The target is heme oxygenase (staphylobilin-producing) from Pseudomonadota.

Target sequence: MYLTMNRFRVTRGQEQAFEDMWAARDSHLKEVEGFVAFHLVKGAVEDDHTLYASHTTWRDKASFEAWTKSEAFRKAHSGVRPNVDLYQGPPVLEVFESVLDLT

Starting nanobody binder: DVQLVESGGGLVQAGGSLRLSCAASGFTELVTIWYWGRQAPGKGREWVSDINFIAGGPYYASSVKGRFTISRDNAKNTLYLQMNNLKPEDTALYYCVKRYLGENYRNEEVWGQGTQVTVSS

Computed backbone of the complex, before any changes:
Amino acid sequence: MYLTMNRFRVTRGQEQAFEDMWAARDSHLKEVEGFVAFHLVKGAVEDDHTLYASHTTWRDKASFEAWTKSEAFRKAHSGVRPNVDLYQGPPVLEVFESVLDLT
Amino acid sequence: DVQLVESGGGLVQAGGSLRLSCAASGFTELVTIWYWGRQAPGKGREWVSDINFIAGGPYYASSVKGRFTISRDNAKNTLYLQMNNLKPEDTALYYCVKRYLGENYRNEEVWGQGTQVTVSS
């Protein structure tokens, strides 16, 4: 399994707006070959931010890489959106390849 | 071989507009985020705006929200920053950054050299 996490430092007071934006987004992930699961997760609440992560599980690395080159990815990541100050700086992507799966 | 080249900076009067470009070449790796930052004289670096591969952005710093618009042209592999209603405090070296995954699951960054924007009152 191949796990991807995009970590966000969400500005304090913007937590609900950030969650609402994600809930309204149509990423088309359920239609993507090799997609397994997605979770938007909330973590530590700090003085100036709340930690969030988009946690996506893929069948394998190849499935994730194919998605990043797909039309679904391009549609989800193209165009201009209204400005919303949701987070403090660029998000950080972390990736993991499982070495033990207990399901 | 990976390169980022910024252009479109210059001198502009307050209230004016500029469009910055960041042309990318040599990338064969997965790009995770592509963003604009700036550095004013004698100050630290400031994130301005980004597009990332999962969140569907764009996102903006509060200091530029409503005035700046980020976009990209996938066919030209170019990131843009449309800057409207420019203010003297927007004076800075503007640079673009691509963050991507290297062979060892590391986030790696390539930085452009920047393009100077000067806003006169």

All structures and changes in binding described here are predictions, not measurements.

## Mutant 1

D50->H/N107->P alters CDR2 and CDR3 of the starting binder, which has no reliably modelled position on the target. With these mutations in place, the binder is predicted to bind worse. Its position remains uncertain, so contacts offer no explanation.

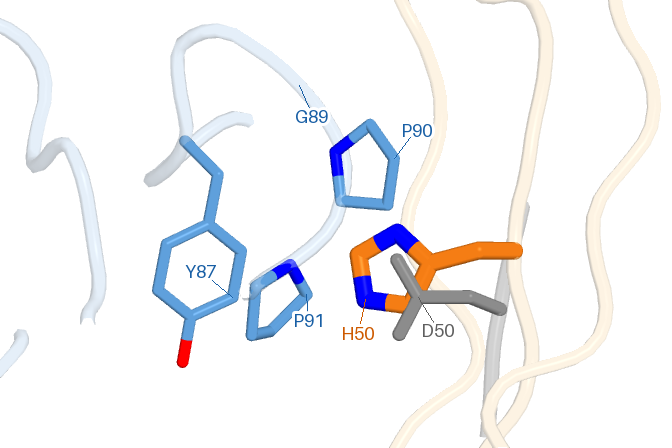
D50->H near target Y87, G89, P90 and P91, with the old side chain gray, the new one orange and target residues blue. The close-ups each come from a single predicted structure, whose polar contacts are dashed; the description keeps to bonds found in a majority of the models.

## Mutant 2

A55->E/N107->T changes the same loops, again with no established contacts beforehand. Its effect is to boost predicted binding, and it becomes the running best. E55 hydrogen-bonds to target N6 and S54, lies against F8 and W22, and forms a salt bridge with R25. Binder T107 hydrogen-bonds to the target's L93 backbone. Either or both may anchor the newly defined complex.

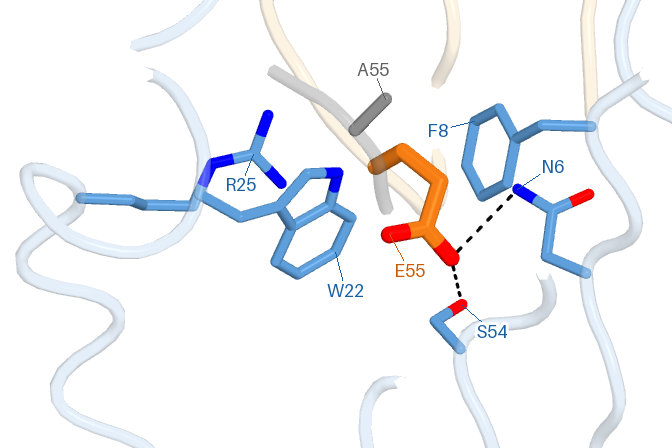
A55->E with target N6, F8, W22, R25 and S54.

## Mutant 3

I54->M/L101->W replaces two residues that touch target F64 and L93, with L101 also reaching target V95. Predicted binding is greatly weakened relative to the running best. No dependable complex emerges; tryptophan may be too bulky, although methionine could contribute.

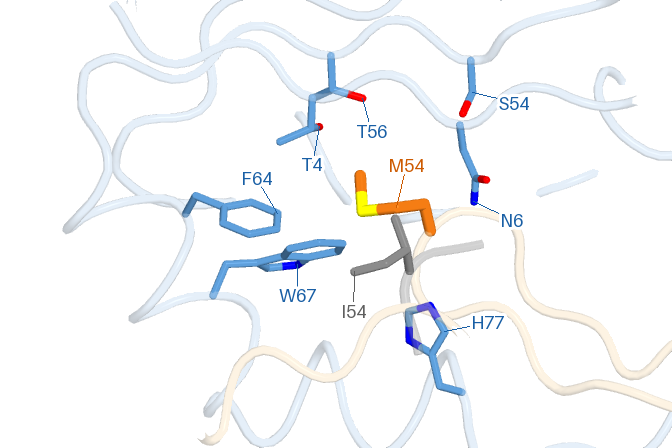
I54->M with target N6, F64, W67 and H77.

## Mutant 4

R99->K/L101->E changes an arginine hydrogen-bonded to the target's P91 backbone and the leucine against target F64, L93 and V95. Computed affinity is lower than for the running best. The binding geometry is unresolved, but lysine may lack arginine's reach, and glutamate probably suits that hydrophobic patch poorly.

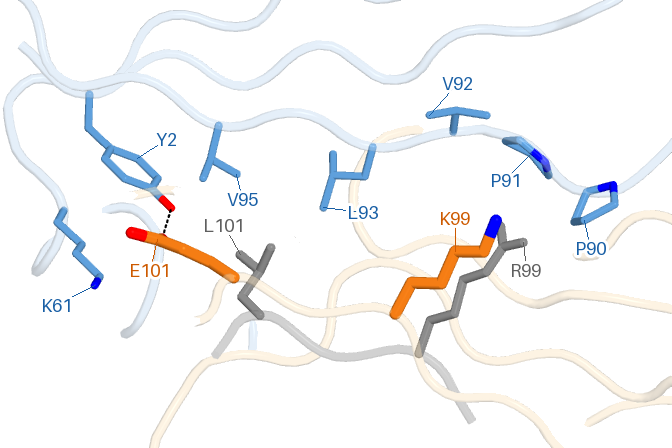
R99->K/L101->E with target P90, P91, L93 and V95.

## Mutant 5

I33->V/N52->D/P58->I/Y105->R spans all three CDRs. Beforehand, I33 touches target P90, N52 grazes target N6 and P91, P58 meets target V80, and Y105 contacts target V95 and hydrogen-bonds to E97. Given these mutations, the variant is expected to surpass the running best in binding, and all are kept.

D52 and R105 form salt bridges with target R81 and E97, respectively. V33 adds target P91, and the I58 backbone pairs with target G79 and R81. The new polar links plausibly help, but no mutation is isolated.

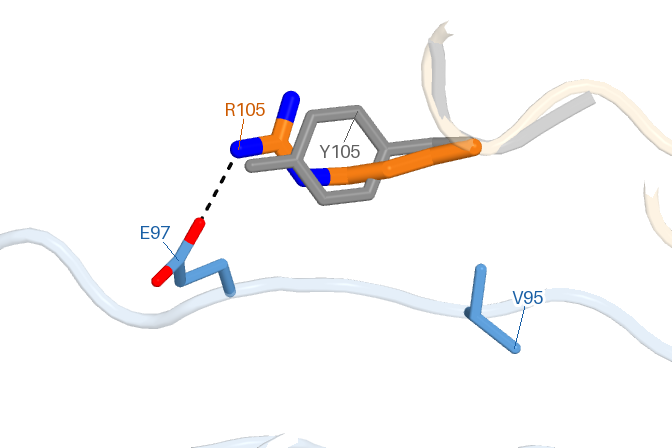
Y105->R with target V95 and E97.

## Mutant 6

L30->N/E55->V/Y59->D/R99->F replaces L30 against target F64 and T68, E55 bonded to target N6 and S54, Y59 against target V84 and Y87, and R99 bonded to the target's P90 and P91 backbone. With these in place, the binder is predicted to bind far worse than the running best. It cannot be placed reliably, perhaps because packing and hydrogen bonds are sacrificed together.

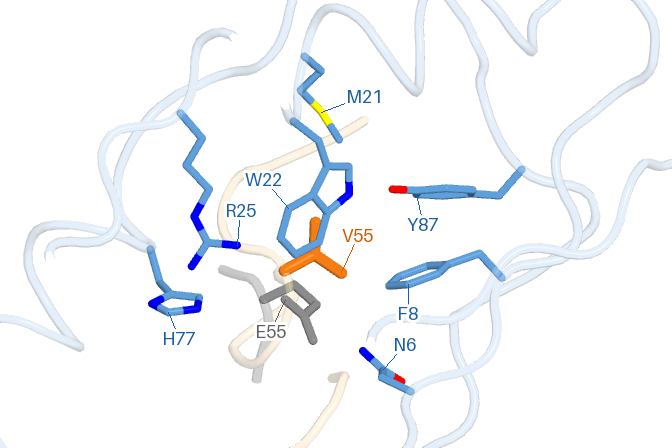
E55->V with target N6, F8, W22 and R25.

## Mutant 7

I54->F/E109->D enlarges a residue touching target N6 and L93 and shortens one with no persistent contact. The pair boosts predicted binding and is carried forward. F54 keeps those neighbors and adds target F64, W67 and F73, while D109 remains unengaged. Better filling of this aromatic pocket is the likely reason, though the mutations are not separated here.

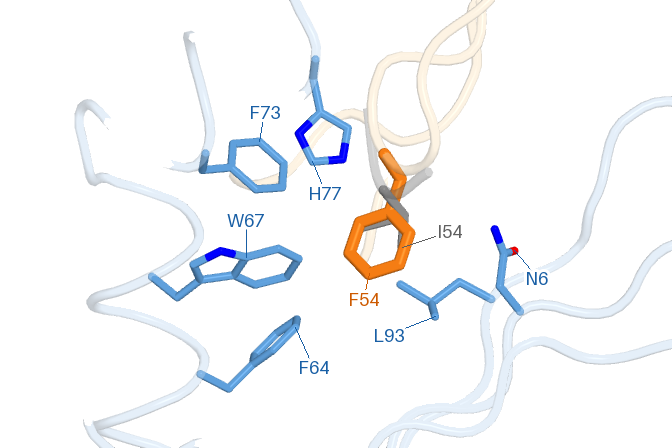
I54->F with target N6, F64, W67, F73 and L93.

## Mutant 8

R105->D reverses the charge of a residue that touches target V95 and pairs with target E97. Predicted binding is improved relative to the running best, so D105 is retained. It still touches V95, but now forms a salt bridge with target K61 and a hydrogen bond with target Y2. The short acid apparently finds better partners nearby.

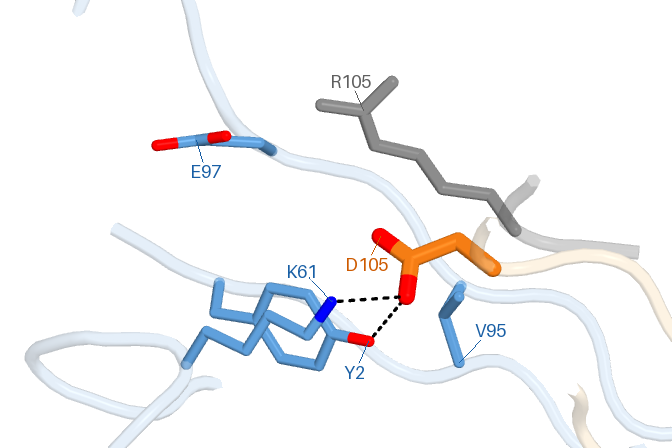
R105->D with target Y2, K61, V95 and E97.

## Mutant 9

Y35->A/E55->R removes a ring resting on target P90 and the acid engaging target N6, S54 and R25. Computed affinity is far lower than for the running best. No clear binding mode remains. Arginine may be repelled by target R25, and alanine may leave a gap over P90.

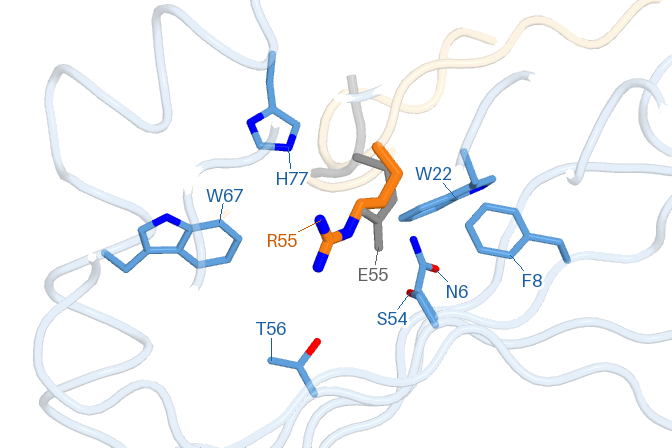
E55->R with target N6, F8, W22 and S54.

## Mutant 10

V33->A/F53->L/F54->I/E55->A shrinks V33 on target P91, F53 whose backbone bonds to target H77, F54 in the aromatic pocket, and E55 in its polar network. The variant is expected to fall far short of the running best in binding.

A33 disengages, L53 only brushes target F73, and I54 misses target F64, W67 and F73. A55 loses the salt bridge and side-chain hydrogen bonds. These losses probably accumulate.

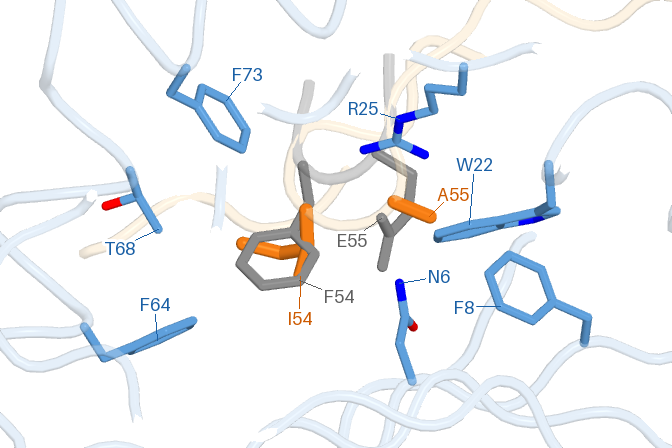
F54->I/E55->A with target N6, W22, R25, F64 and F73.

## Mutant 11

R99->Y changes only the arginine bonded to the target's P91 backbone. With tyrosine in place, the binder is predicted to bind far worse than the running best. Its placement becomes uncertain, suggesting that a rigid ring cannot substitute for arginine's flexible reach and hydrogen-bond donors.

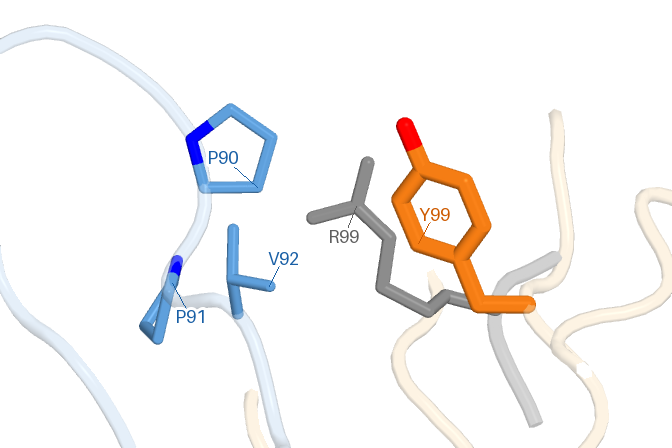
R99->Y with target P90, P91 and V92.

## Mutant 12

F53->M/F54->W replaces the phenylalanines beside target H77 and within the aromatic pocket. Its effect is to reduce predicted binding sharply. W54 retains the pocket contacts and adds target T68, while M53 only skims target H77. Tryptophan may crowd the site, but the contacts alone do not explain the drop.

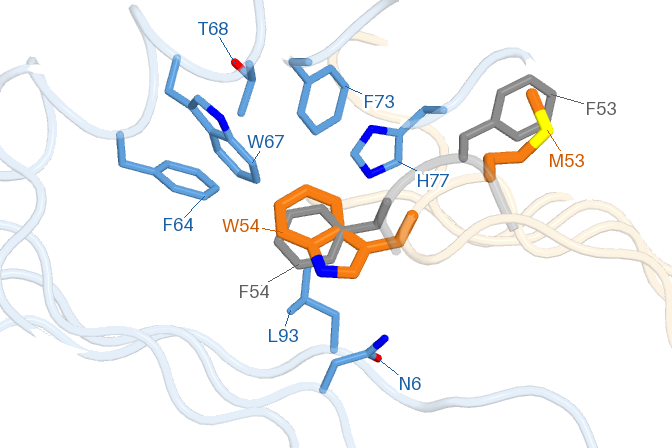
F53->M/F54->W with target F64, W67, T68, F73 and H77.

## Mutant 13

F54->M removes the ring contacting target N6, F64, W67, F73 and L93. Predicted binding is weakened relative to the running best. Of those partners, methionine keeps only F64 and L93, supporting the inference that a phenyl ring fills the pocket better than an aliphatic chain.

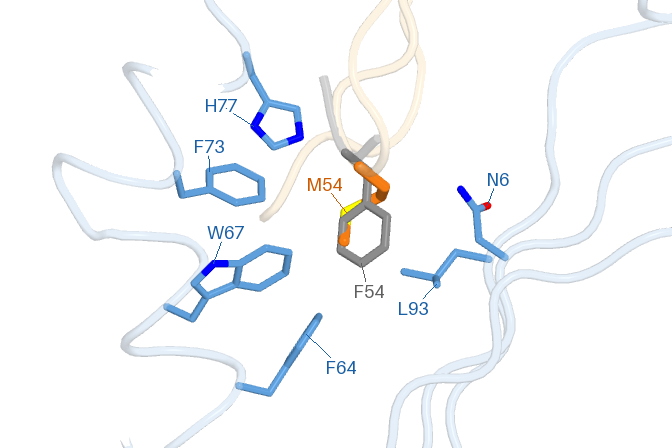
F54->M with target N6, F64, W67, F73 and L93.

## Mutant 14

Y35->I/Y59->W replaces one tyrosine on target P90 and another against target N83, L86 and Y87. Computed affinity is much lower than for the running best. I35 still meets P90, but W59 shifts toward target Q88 and G89, and binder W47 loses G89. The larger ring may disturb the fit along this target loop, although I35 could share responsibility.

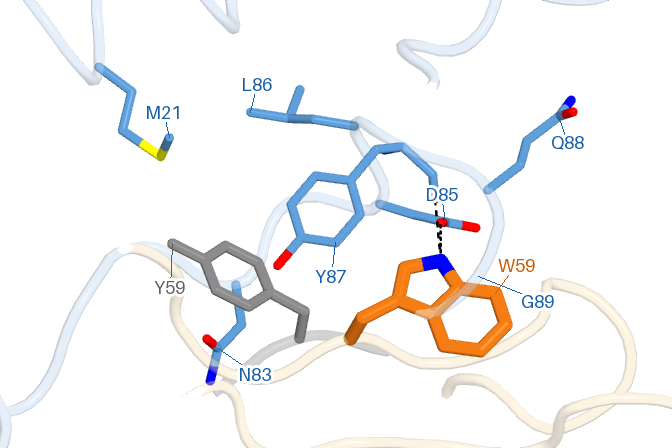
Y59->W with target N83, L86, Y87, Q88 and G89.

## Mutant 15

Y35->Q/D105->E changes the tyrosine on target P90 and lengthens the acid engaging target Y2, K61 and V95. Given this pair, binding is expected to fall well short of the running best. Both positions keep their partners, so the cause is unclear; poorer proline packing or greater flexibility is possible.

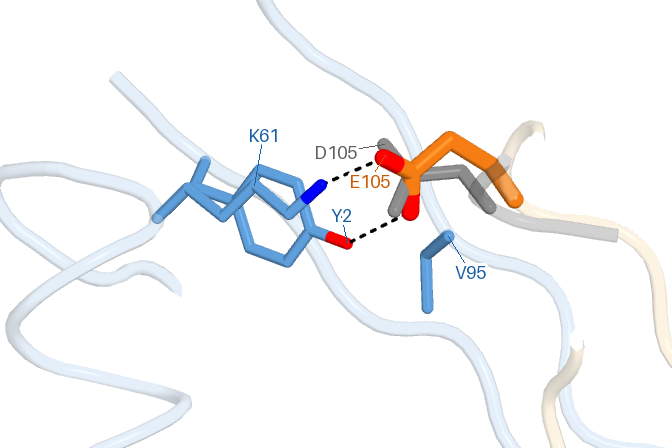
D105->E with target Y2, K61 and V95.

## Mutant 16

F53->L/Y100->I replaces F53, whose backbone bonds to target H77, and Y100, which has no lasting target contact. With both in place, the binder is predicted to bind better and becomes the running best.

L53 only grazes target F73 and H77, and I100 stays unengaged. Elsewhere, binder D50 gains a hydrogen bond to target Y87 and R99 regains one to the target's P90 backbone, while packing on target V80 and Y2 is lost. The benefit may come indirectly from loop positioning.

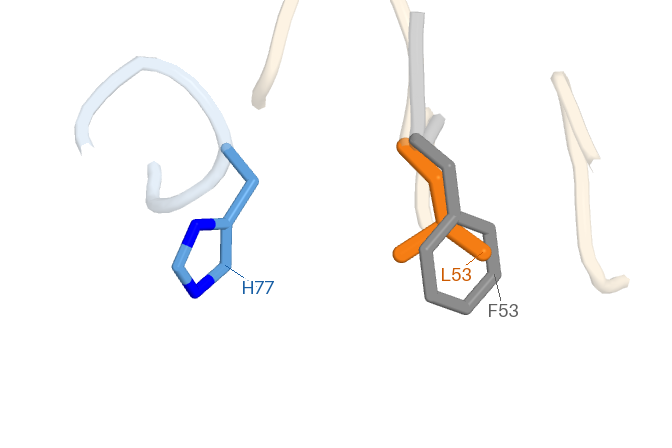
F53->L with target H77.

## Overall best design

Mutant 16 is the overall best, with far stronger predicted binding than the start. It carries I33->V/N52->D/F53->L/I54->F/A55->E/P58->I/Y100->I/Y105->D/N107->T/E109->D.

Final sequence: DVQLVESGGGLVQAGGSLRLSCAASGFTELVTVWYWGRQAPGKGREWVSDIDLFEGGIYYASSVKGRFTISRDNAKNTLYLQMNNLKPEDTALYYCVKRILGENDRTEDVWGQGTQVTVSS

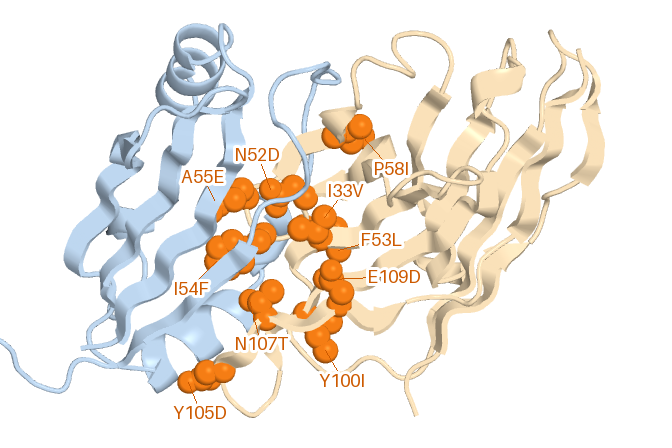
The final complex, with the target pale blue, the binder pale orange and side chains that differ from the start as orange spheres.

## What the predictions favor

In CDR2, the predictions favor phenylalanine at binder position 54, among target F64, W67 and F73, and glutamate at 55, bonding to target N6 and S54 near R25. In CDR3, they favor arginine at 99 for the target's P90 and P91 backbone, and aspartate at 105 for target K61. Single mutations support the choices at 54, 99 and 105; the evidence for 55 comes from combinations.

The favored interface also keeps binder T107 bonded to the target's L93 backbone, Y35 on target P90, Y59 along target N83, L86 and Y87, and leucines at 30 and 101 on hydrophobic surfaces. Binder framework residues W47 and Y60 add contacts along the target's P82–P90 loop.

The predictions disfavor methionine at binder position 54 and tyrosine at 99. Less directly, they argue against tryptophan at 54 or 59, losing the acid at 55, replacing Y35, adding bulk or charge at 101, and lengthening the acid at 105.